# Substitutions in a minibinder against a MarR family regulator

A lone histidine lies among the many arginines of the site studied here, a patch of helices and loops on a DNA-binding MarR family transcriptional regulator from Actinomycetes. The structures, and the direction of each change in binding, came from computation and were not confirmed by experiment.

Target sequence: MDDVDAWVVADELMTVIAALRRTVRRSLRAELPTPDLRGAHVELLRVVEQQPGISVTAAALQLRMAANSVSTLVNQLARVGLLRRETDPADRRAIRLHLTDTAAHRLATWRRARTGLVGDALAELSAVDQQAVAGALRGLHALVDALEGGGADDRADGRAVQGSAARVRRPDRGRRG

Starting binder sequence: GKSLAELQAEYDVVFIKYMEIENKVEDMEADMGPKAKDDPEYQRLKKELKKLMKELDELSDQIDEARAAEAQ

Modelled complex:
Amino acid sequence: MDDVDAWVVADELMTVIAALRRTVRRSLRAELPTPDLRGAHVELLRVVEQQPGISVTAAALQLRMAANSVSTLVNQLARVGLLRRETDPADRRAIRLHLTDTAAHRLATWRRARTGLVGDALAELSAVDQQAVAGALRGLHALVDALEGGGADDRADGRAVQGSAARVRRPDRGRRG
Amino acid sequence: GKSLAELQAEYDVVFIKYMEIENKVEDMEADMGPKAKDDPEYQRLKKELKKLMKELDELSDQIDEARAAEAQ
């Protein structure tokens, strides 16, 4: 077999990831009683989960969204009991965001169900395939780090160069951050 | 007009429908990639999302007005 082609591997990786995520969501949707929270709404909820008390402005920066768009999401989620606003005692103009118990429970239930579903499927694979998936995790983490670390804005300065696993033949084009 | 409780119930119903349509749109985007924009069902669903967002905004205003009136 030829050396690993980084662009072929990248294309297949993204295809498999999309298929895996889609399959898991469809399987869990049939089992869970409420519509899954998705899109910008779930991304905002996850940001608030990770950073309780985050401001609308900070959440907007992290989500790469306009502040008024995030304010709209906050209003909607607050109206349905998934977010709570709190005025910052140190700055009355600042609004701090928190998950309600309902939102925290829904996110945890989804995560637990997802982990159970995928874990059961992994356990049914051959030992070789289980080891292959487990062994890939370190490389996938490294890929995420490279994408985030190479994300410095580039005007005239430089280009990020991406590779894959242990041996990668350099293709004609690179990736841009 | 409508009571605060009735407006809130309407908001909850519209929000659930919005989430269901948004989920369908996201599934189509994942399945079809950029070609989803050319699919007539995708286009119909995107129009429905805009309509539902406008309904949520209008209900939100009415709820705020009703709360202000009840606080009087």

The 72-residue binder faced the target with its first and third helices. Each candidate was built on, and compared with, the best design so far, called the template. All substitutions were in the binder.

## M19L

Met19, in the first helix, rested against the target's Pro35. M19L was predicted to be neutral for binding, and the template was unchanged. Leucine kept that contact and also reached the target's Leu37 and His41, but one medium-sized hydrophobic side chain apparently served as well as the other.

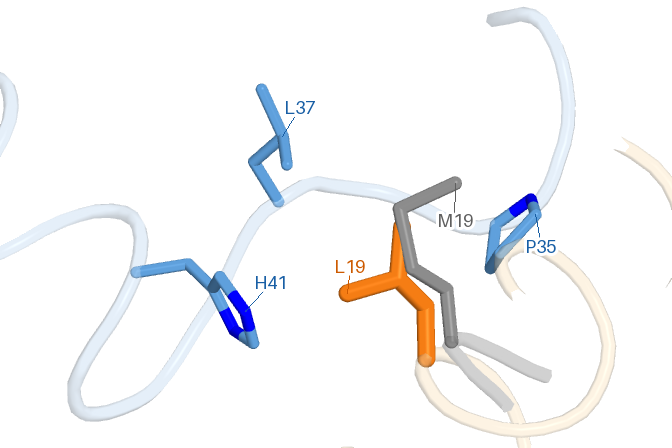
M19L beside target Pro35, Leu37 and His41, with the old side chain gray, the new one orange and target residues blue. These views use one predicted model apiece and draw its polar contacts as dashes; the text counts only contacts that most of the models share.

## I63D

Ile63, in the third helix, lay against the target's Arg79. With I63D, the complex was expected to form about as readily, so isoleucine stayed. The binder shifted, and Asp63 formed a salt bridge with the target's Arg38, while Ser60 lost its backbone hydrogen bond to the target's Arg79. These changes may have offset each other.

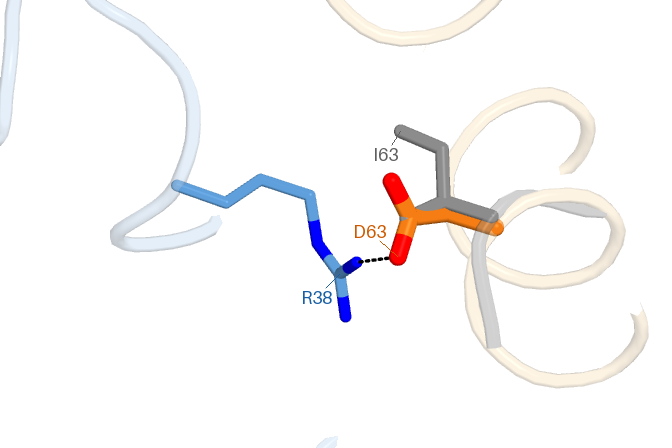
I63D near target Arg38, with the old binder laid onto the new pose.

## D64N

Asp64, one position along, formed a salt bridge with the target's Arg79. With D64N, the modelled binder held the target far less firmly, and the candidate was dropped. No reliable placement emerged. Asparagine resembles aspartate in size but lacks its charge, suggesting that a negative charge near this arginine mattered.

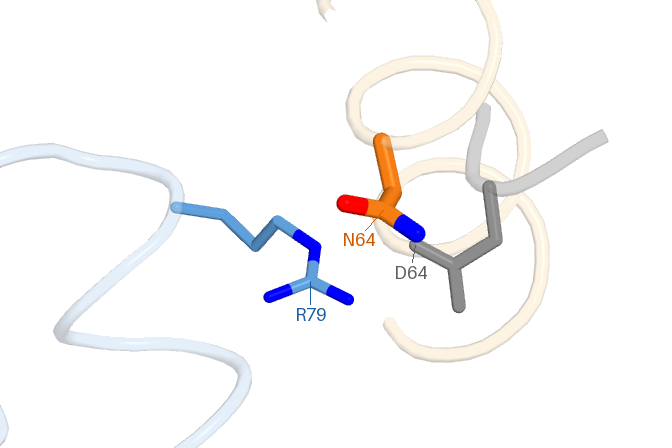
D64N and target Arg79.

## D12M/E22P/D27E/M53V

Asp12 grazed the target's Arg79 and Val80, and Glu22 its Arg38, Ala40 and His41. Asp27 paired with the target's Arg38, and Met53 leaned on its Gln76. In the presence of all four substitutions, predicted binding was greatly diminished, and none was kept. The complex could not be modelled with confidence. Proline, which tends to break helices, was a plausible cause, but its effect was not isolated.

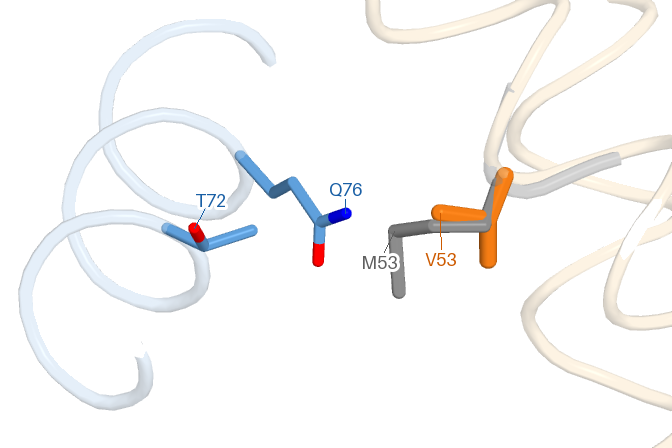
M53V near target Thr72 and Gln76, with the candidate laid onto the template's pose.

## Q62M

Gln62, in the third helix, had no lasting contact with the target. Q62M amounted to a neutral change in computed binding and was not adopted. Methionine also stayed clear of the target, which probably explained the indifference.

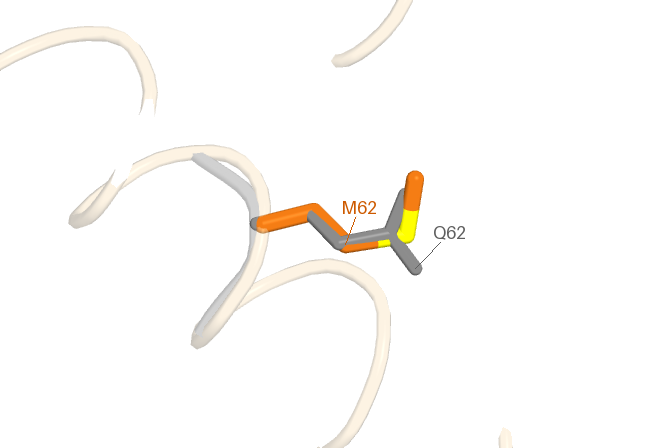
Q62M, with the old binder laid onto the new pose and no target residue close enough to draw.

## D12W/M19A/D27E/S60Y

This candidate altered Asp12, at the edge of the target's Arg79 and Val80; Met19, on its Pro35; Asp27, paired with its Arg38; and Ser60, hydrogen-bonded to its Arg79. The complex was predicted to form much less readily, and the template stood. No dependable pose was found. Added bulk at positions 12 and 60 or lost packing at 19 could have contributed, though no single substitution could be blamed.

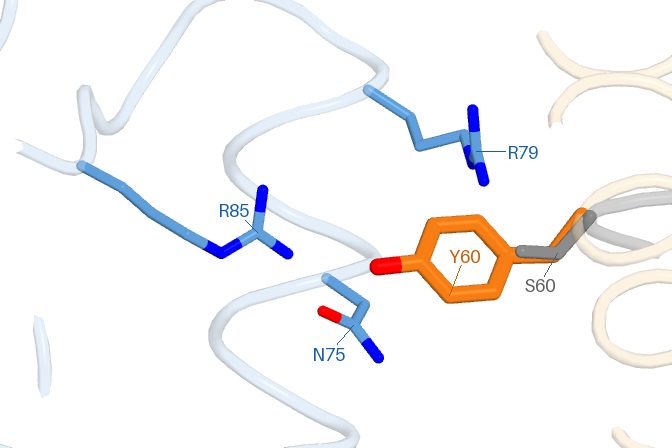
S60Y near target Asn75, Arg79 and Arg85, with the candidate laid onto the template's pose.

## Y11T

Tyr11, in the first helix, packed against the target's Arg79 and Val80. With Y11T, the binder was expected to hold the target far more weakly, so tyrosine remained. The candidate's position on the target was uncertain. Short, branched threonine probably could not cover the surface that the aromatic ring had buried.

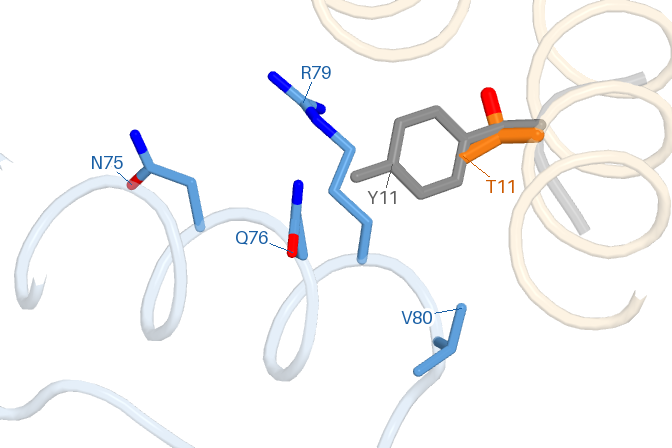
Y11T near target Asn75, Gln76, Arg79 and Val80, with the candidate laid onto the template's pose.

## Y18M

Tyr18, two turns farther along, lay on the target's His41. In the presence of Y18M, modelled binding appeared enhanced, and this candidate became the template. Met18 only brushed the target's His41 and Gln76. Meanwhile, Met19 and Glu22 engaged the target's Arg38 in place of side-chain packing by Asn23 and Glu26, and Glu22 took over the salt bridge from Glu26. A flexible side chain may have let the helix settle better, although the contacts offered no clear explanation.

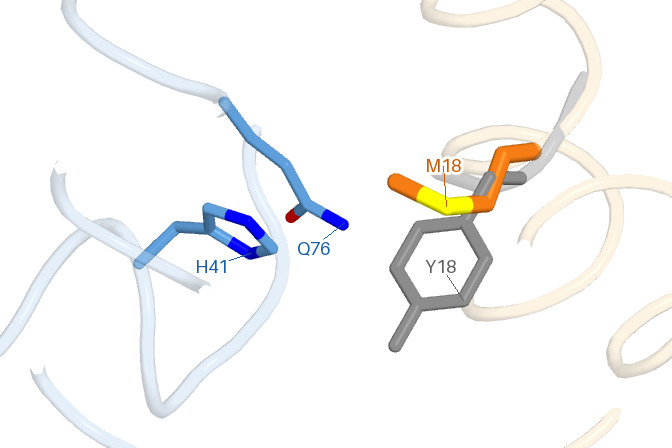
Y18M beside target His41 and Gln76.

## M53N

In the new template, Met53 in the third helix no longer touched the target steadily. M53N was a predicted upgrade to binding and was carried forward. Asn53 hydrogen-bonded to the target's Gln76, against which Leu56 now packed, and contact with the target's Arg38 returned to Asn23 and Glu26. A short amide likely suited the polar glutamine better than methionine had.

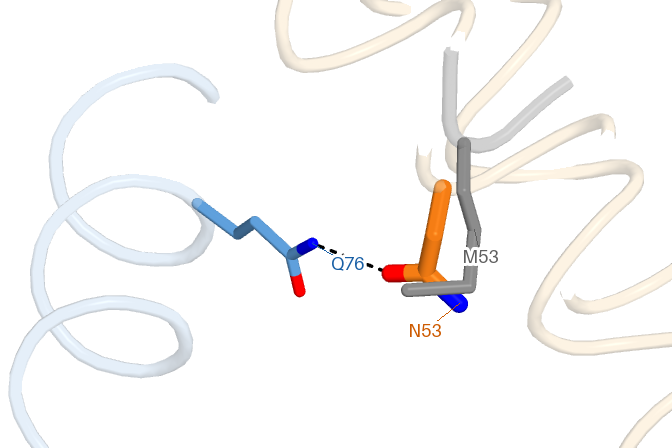
M53N and target Gln76.

## K24D/A30E

Neither Lys24 nor Ala30, both late in the first helix, had a steady target partner. With both replaced, the complex was computed to form about as readily, and the template was retained. Asp24 formed a salt bridge with the target's Arg29, while Glu30 paired with its Arg21 and Arg25 and touched its Ala18. Exposed salt bridges often gain little over contact with water, which might explain the lack of benefit.

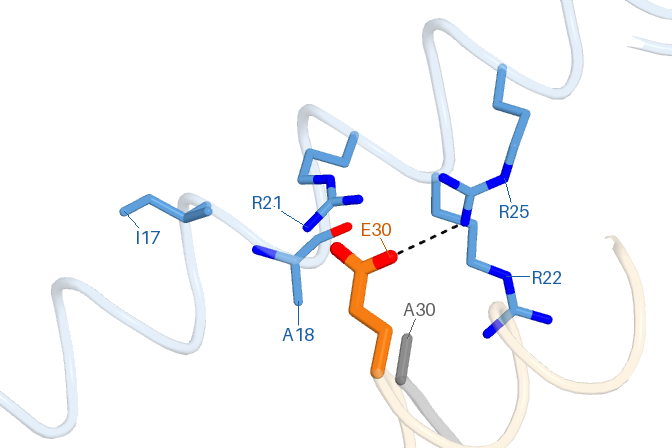
A30E near target Ile17, Ala18, Arg21, Arg22 and Arg25.

## P40A

Pro40, in the third helix, lay away from the interface. With P40A, the modelled binder held the target about as firmly, and proline was left in place. Alanine likewise made no stable contact, so the position seemed to contribute little to recognition.

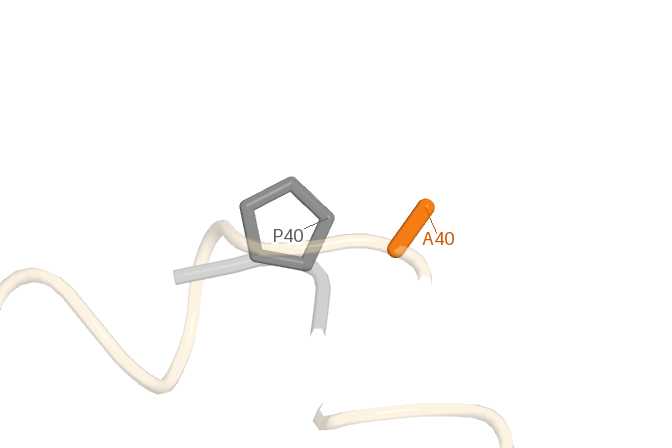
P40A, with no target residue close enough to draw.

## M19W

Met19 now touched both Pro35 and His41 of the target. In the presence of M19W, predicted binding was diminished, and the candidate was set aside. Tryptophan reached the target's Leu37, Val42 and Leu82 and hydrogen-bonded to the backbone of its Arg38. However, it gave up both of methionine's contacts, and Leu56 left the target's Gln76. The ring was probably too bulky for a spot where leucine had fitted.

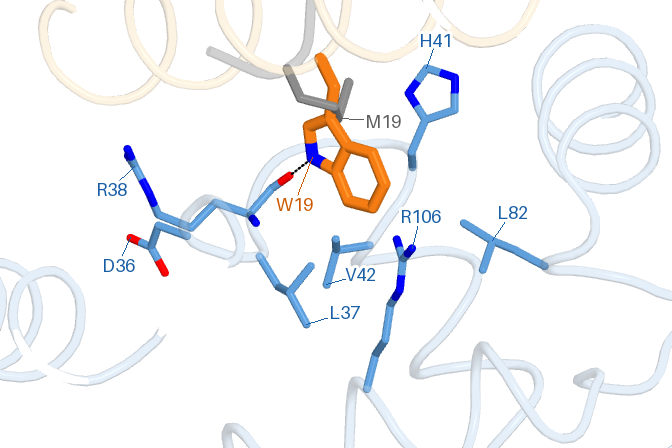
M19W among target Asp36, Leu37, Arg38, His41, Val42, Leu82 and Arg106.

## I16N/A30E/S60D/D64R

Ile16 rested on the target's Pro35, and Ala30 had no steady partner. Ser60 and Asp64 engaged the target's Arg79 through hydrogen bonds and a salt bridge, respectively. Together, the four substitutions were a computed upgrade to binding and entered the template.

Asn16 stayed on the target's Pro35, and Glu30 paired with its Arg25. Asp60 hydrogen-bonded to the target's Asn75 and formed a salt bridge with its Arg79, while Arg64 placed a like charge near that arginine. Asp60 may thus have supplied the negative charge that D64N had removed without replacement. No individual substitution could be credited.

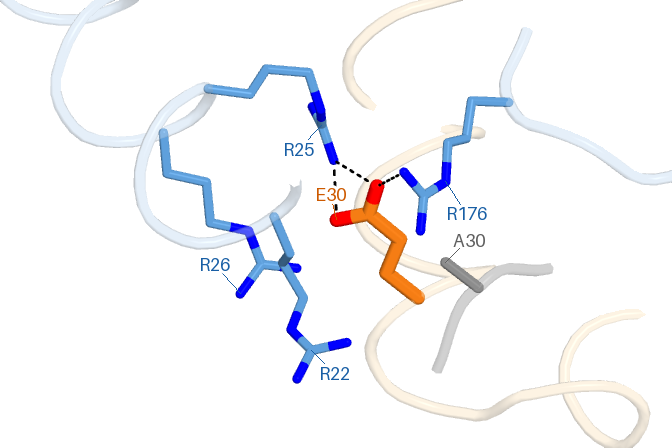
A30E near target Arg22, Arg25, Arg26 and Arg176.

## E22S

Glu22, midway along the first helix, only skimmed the target's Arg38. After E22S, the complex was expected to form about as readily, so glutamate stayed. Serine made no persistent contact, and Glu30 gained a salt bridge with the target's Arg38, perhaps covering a small loss.

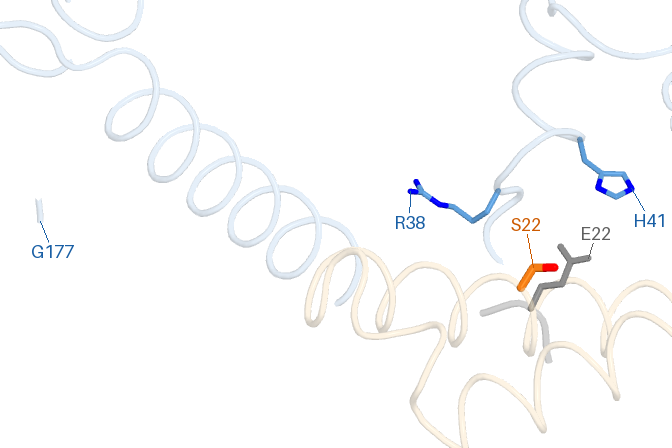
E22S near target Arg38, His41 and Gly177.

## M19I/K24D

Met19 at this stage lay against the target's Leu37 and His41, while Lys24 still lacked a steady partner. With M19I/K24D, the binder was predicted to hold the target more firmly, and both substitutions were kept.

Ile19 spanned the target's Pro35, Leu37 and His41, and Asp24 formed salt bridges with its Arg25 and Arg29. Asn16 gained a hydrogen bond to the target's Arg106, although Glu30 lost the target's Arg25 and Leu56 its Gln76. Compact packing and better charge matching could both have helped. K24D had brought no gain when paired with A30E earlier, so any contribution from it probably depended on context.

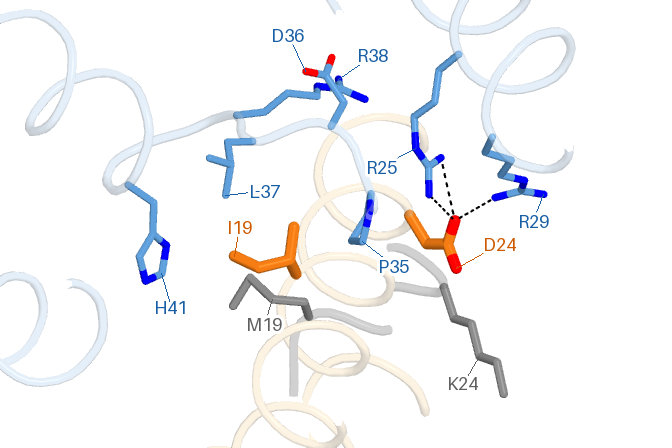
M19I/K24D with target Arg25, Arg29, Pro35, Asp36, Leu37, Arg38 and His41.

## The final design

The best design overall carried I16N/Y18M/M19I/K24D/A30E/M53N/S60D/D64R. It was predicted to bind far better than the starting design, and its interface was modelled with confidence.

Final binder sequence: GKSLAELQAEYDVVFNKMIEIENDVEDMEEDMGPKAKDDPEYQRLKKELKKLNKELDELDDQIREARAAEAQ

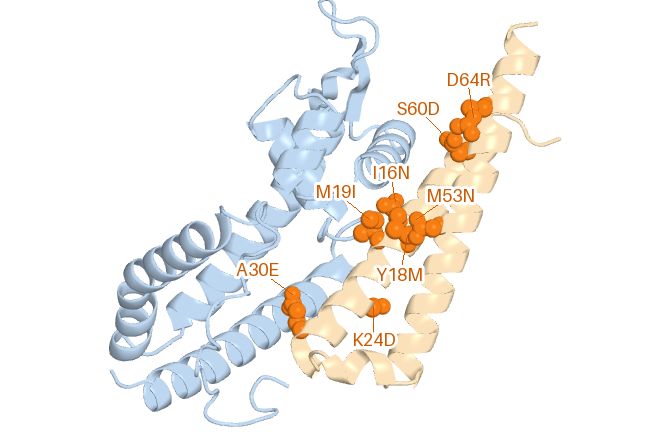
The final complex, with the target pale blue, the binder pale orange and side chains that differ from the start shown as orange spheres.

## What the predictions favored

The predictions favored a hydrophobic strip on the binder's first helix. Tyr11 covered the target's Arg79 and Val80, and Phe15, never varied, lay against its Leu37, His41, Gln76 and Val80. Methionine was preferred to tyrosine at position 18, while position 19 suited a medium-sized hydrophobic residue facing the target's Pro35, Leu37 and His41.

Beyond this strip, acidic residues at binder positions 24, 26, 27, 30 and 31 matched the target's Arg21, Arg22, Arg25, Arg29 and Arg38, although extra salt bridges did not always improve predicted binding. On the third helix, the models favored asparagine at 53, facing the target's Gln76, and an aspartate at 60 or 64, beside its Arg79.

The changes to avoid, by these predictions, were shrinking Tyr11 to threonine, placing a side chain as large as tryptophan at 19, and leaving the target's Arg79 without an acidic partner.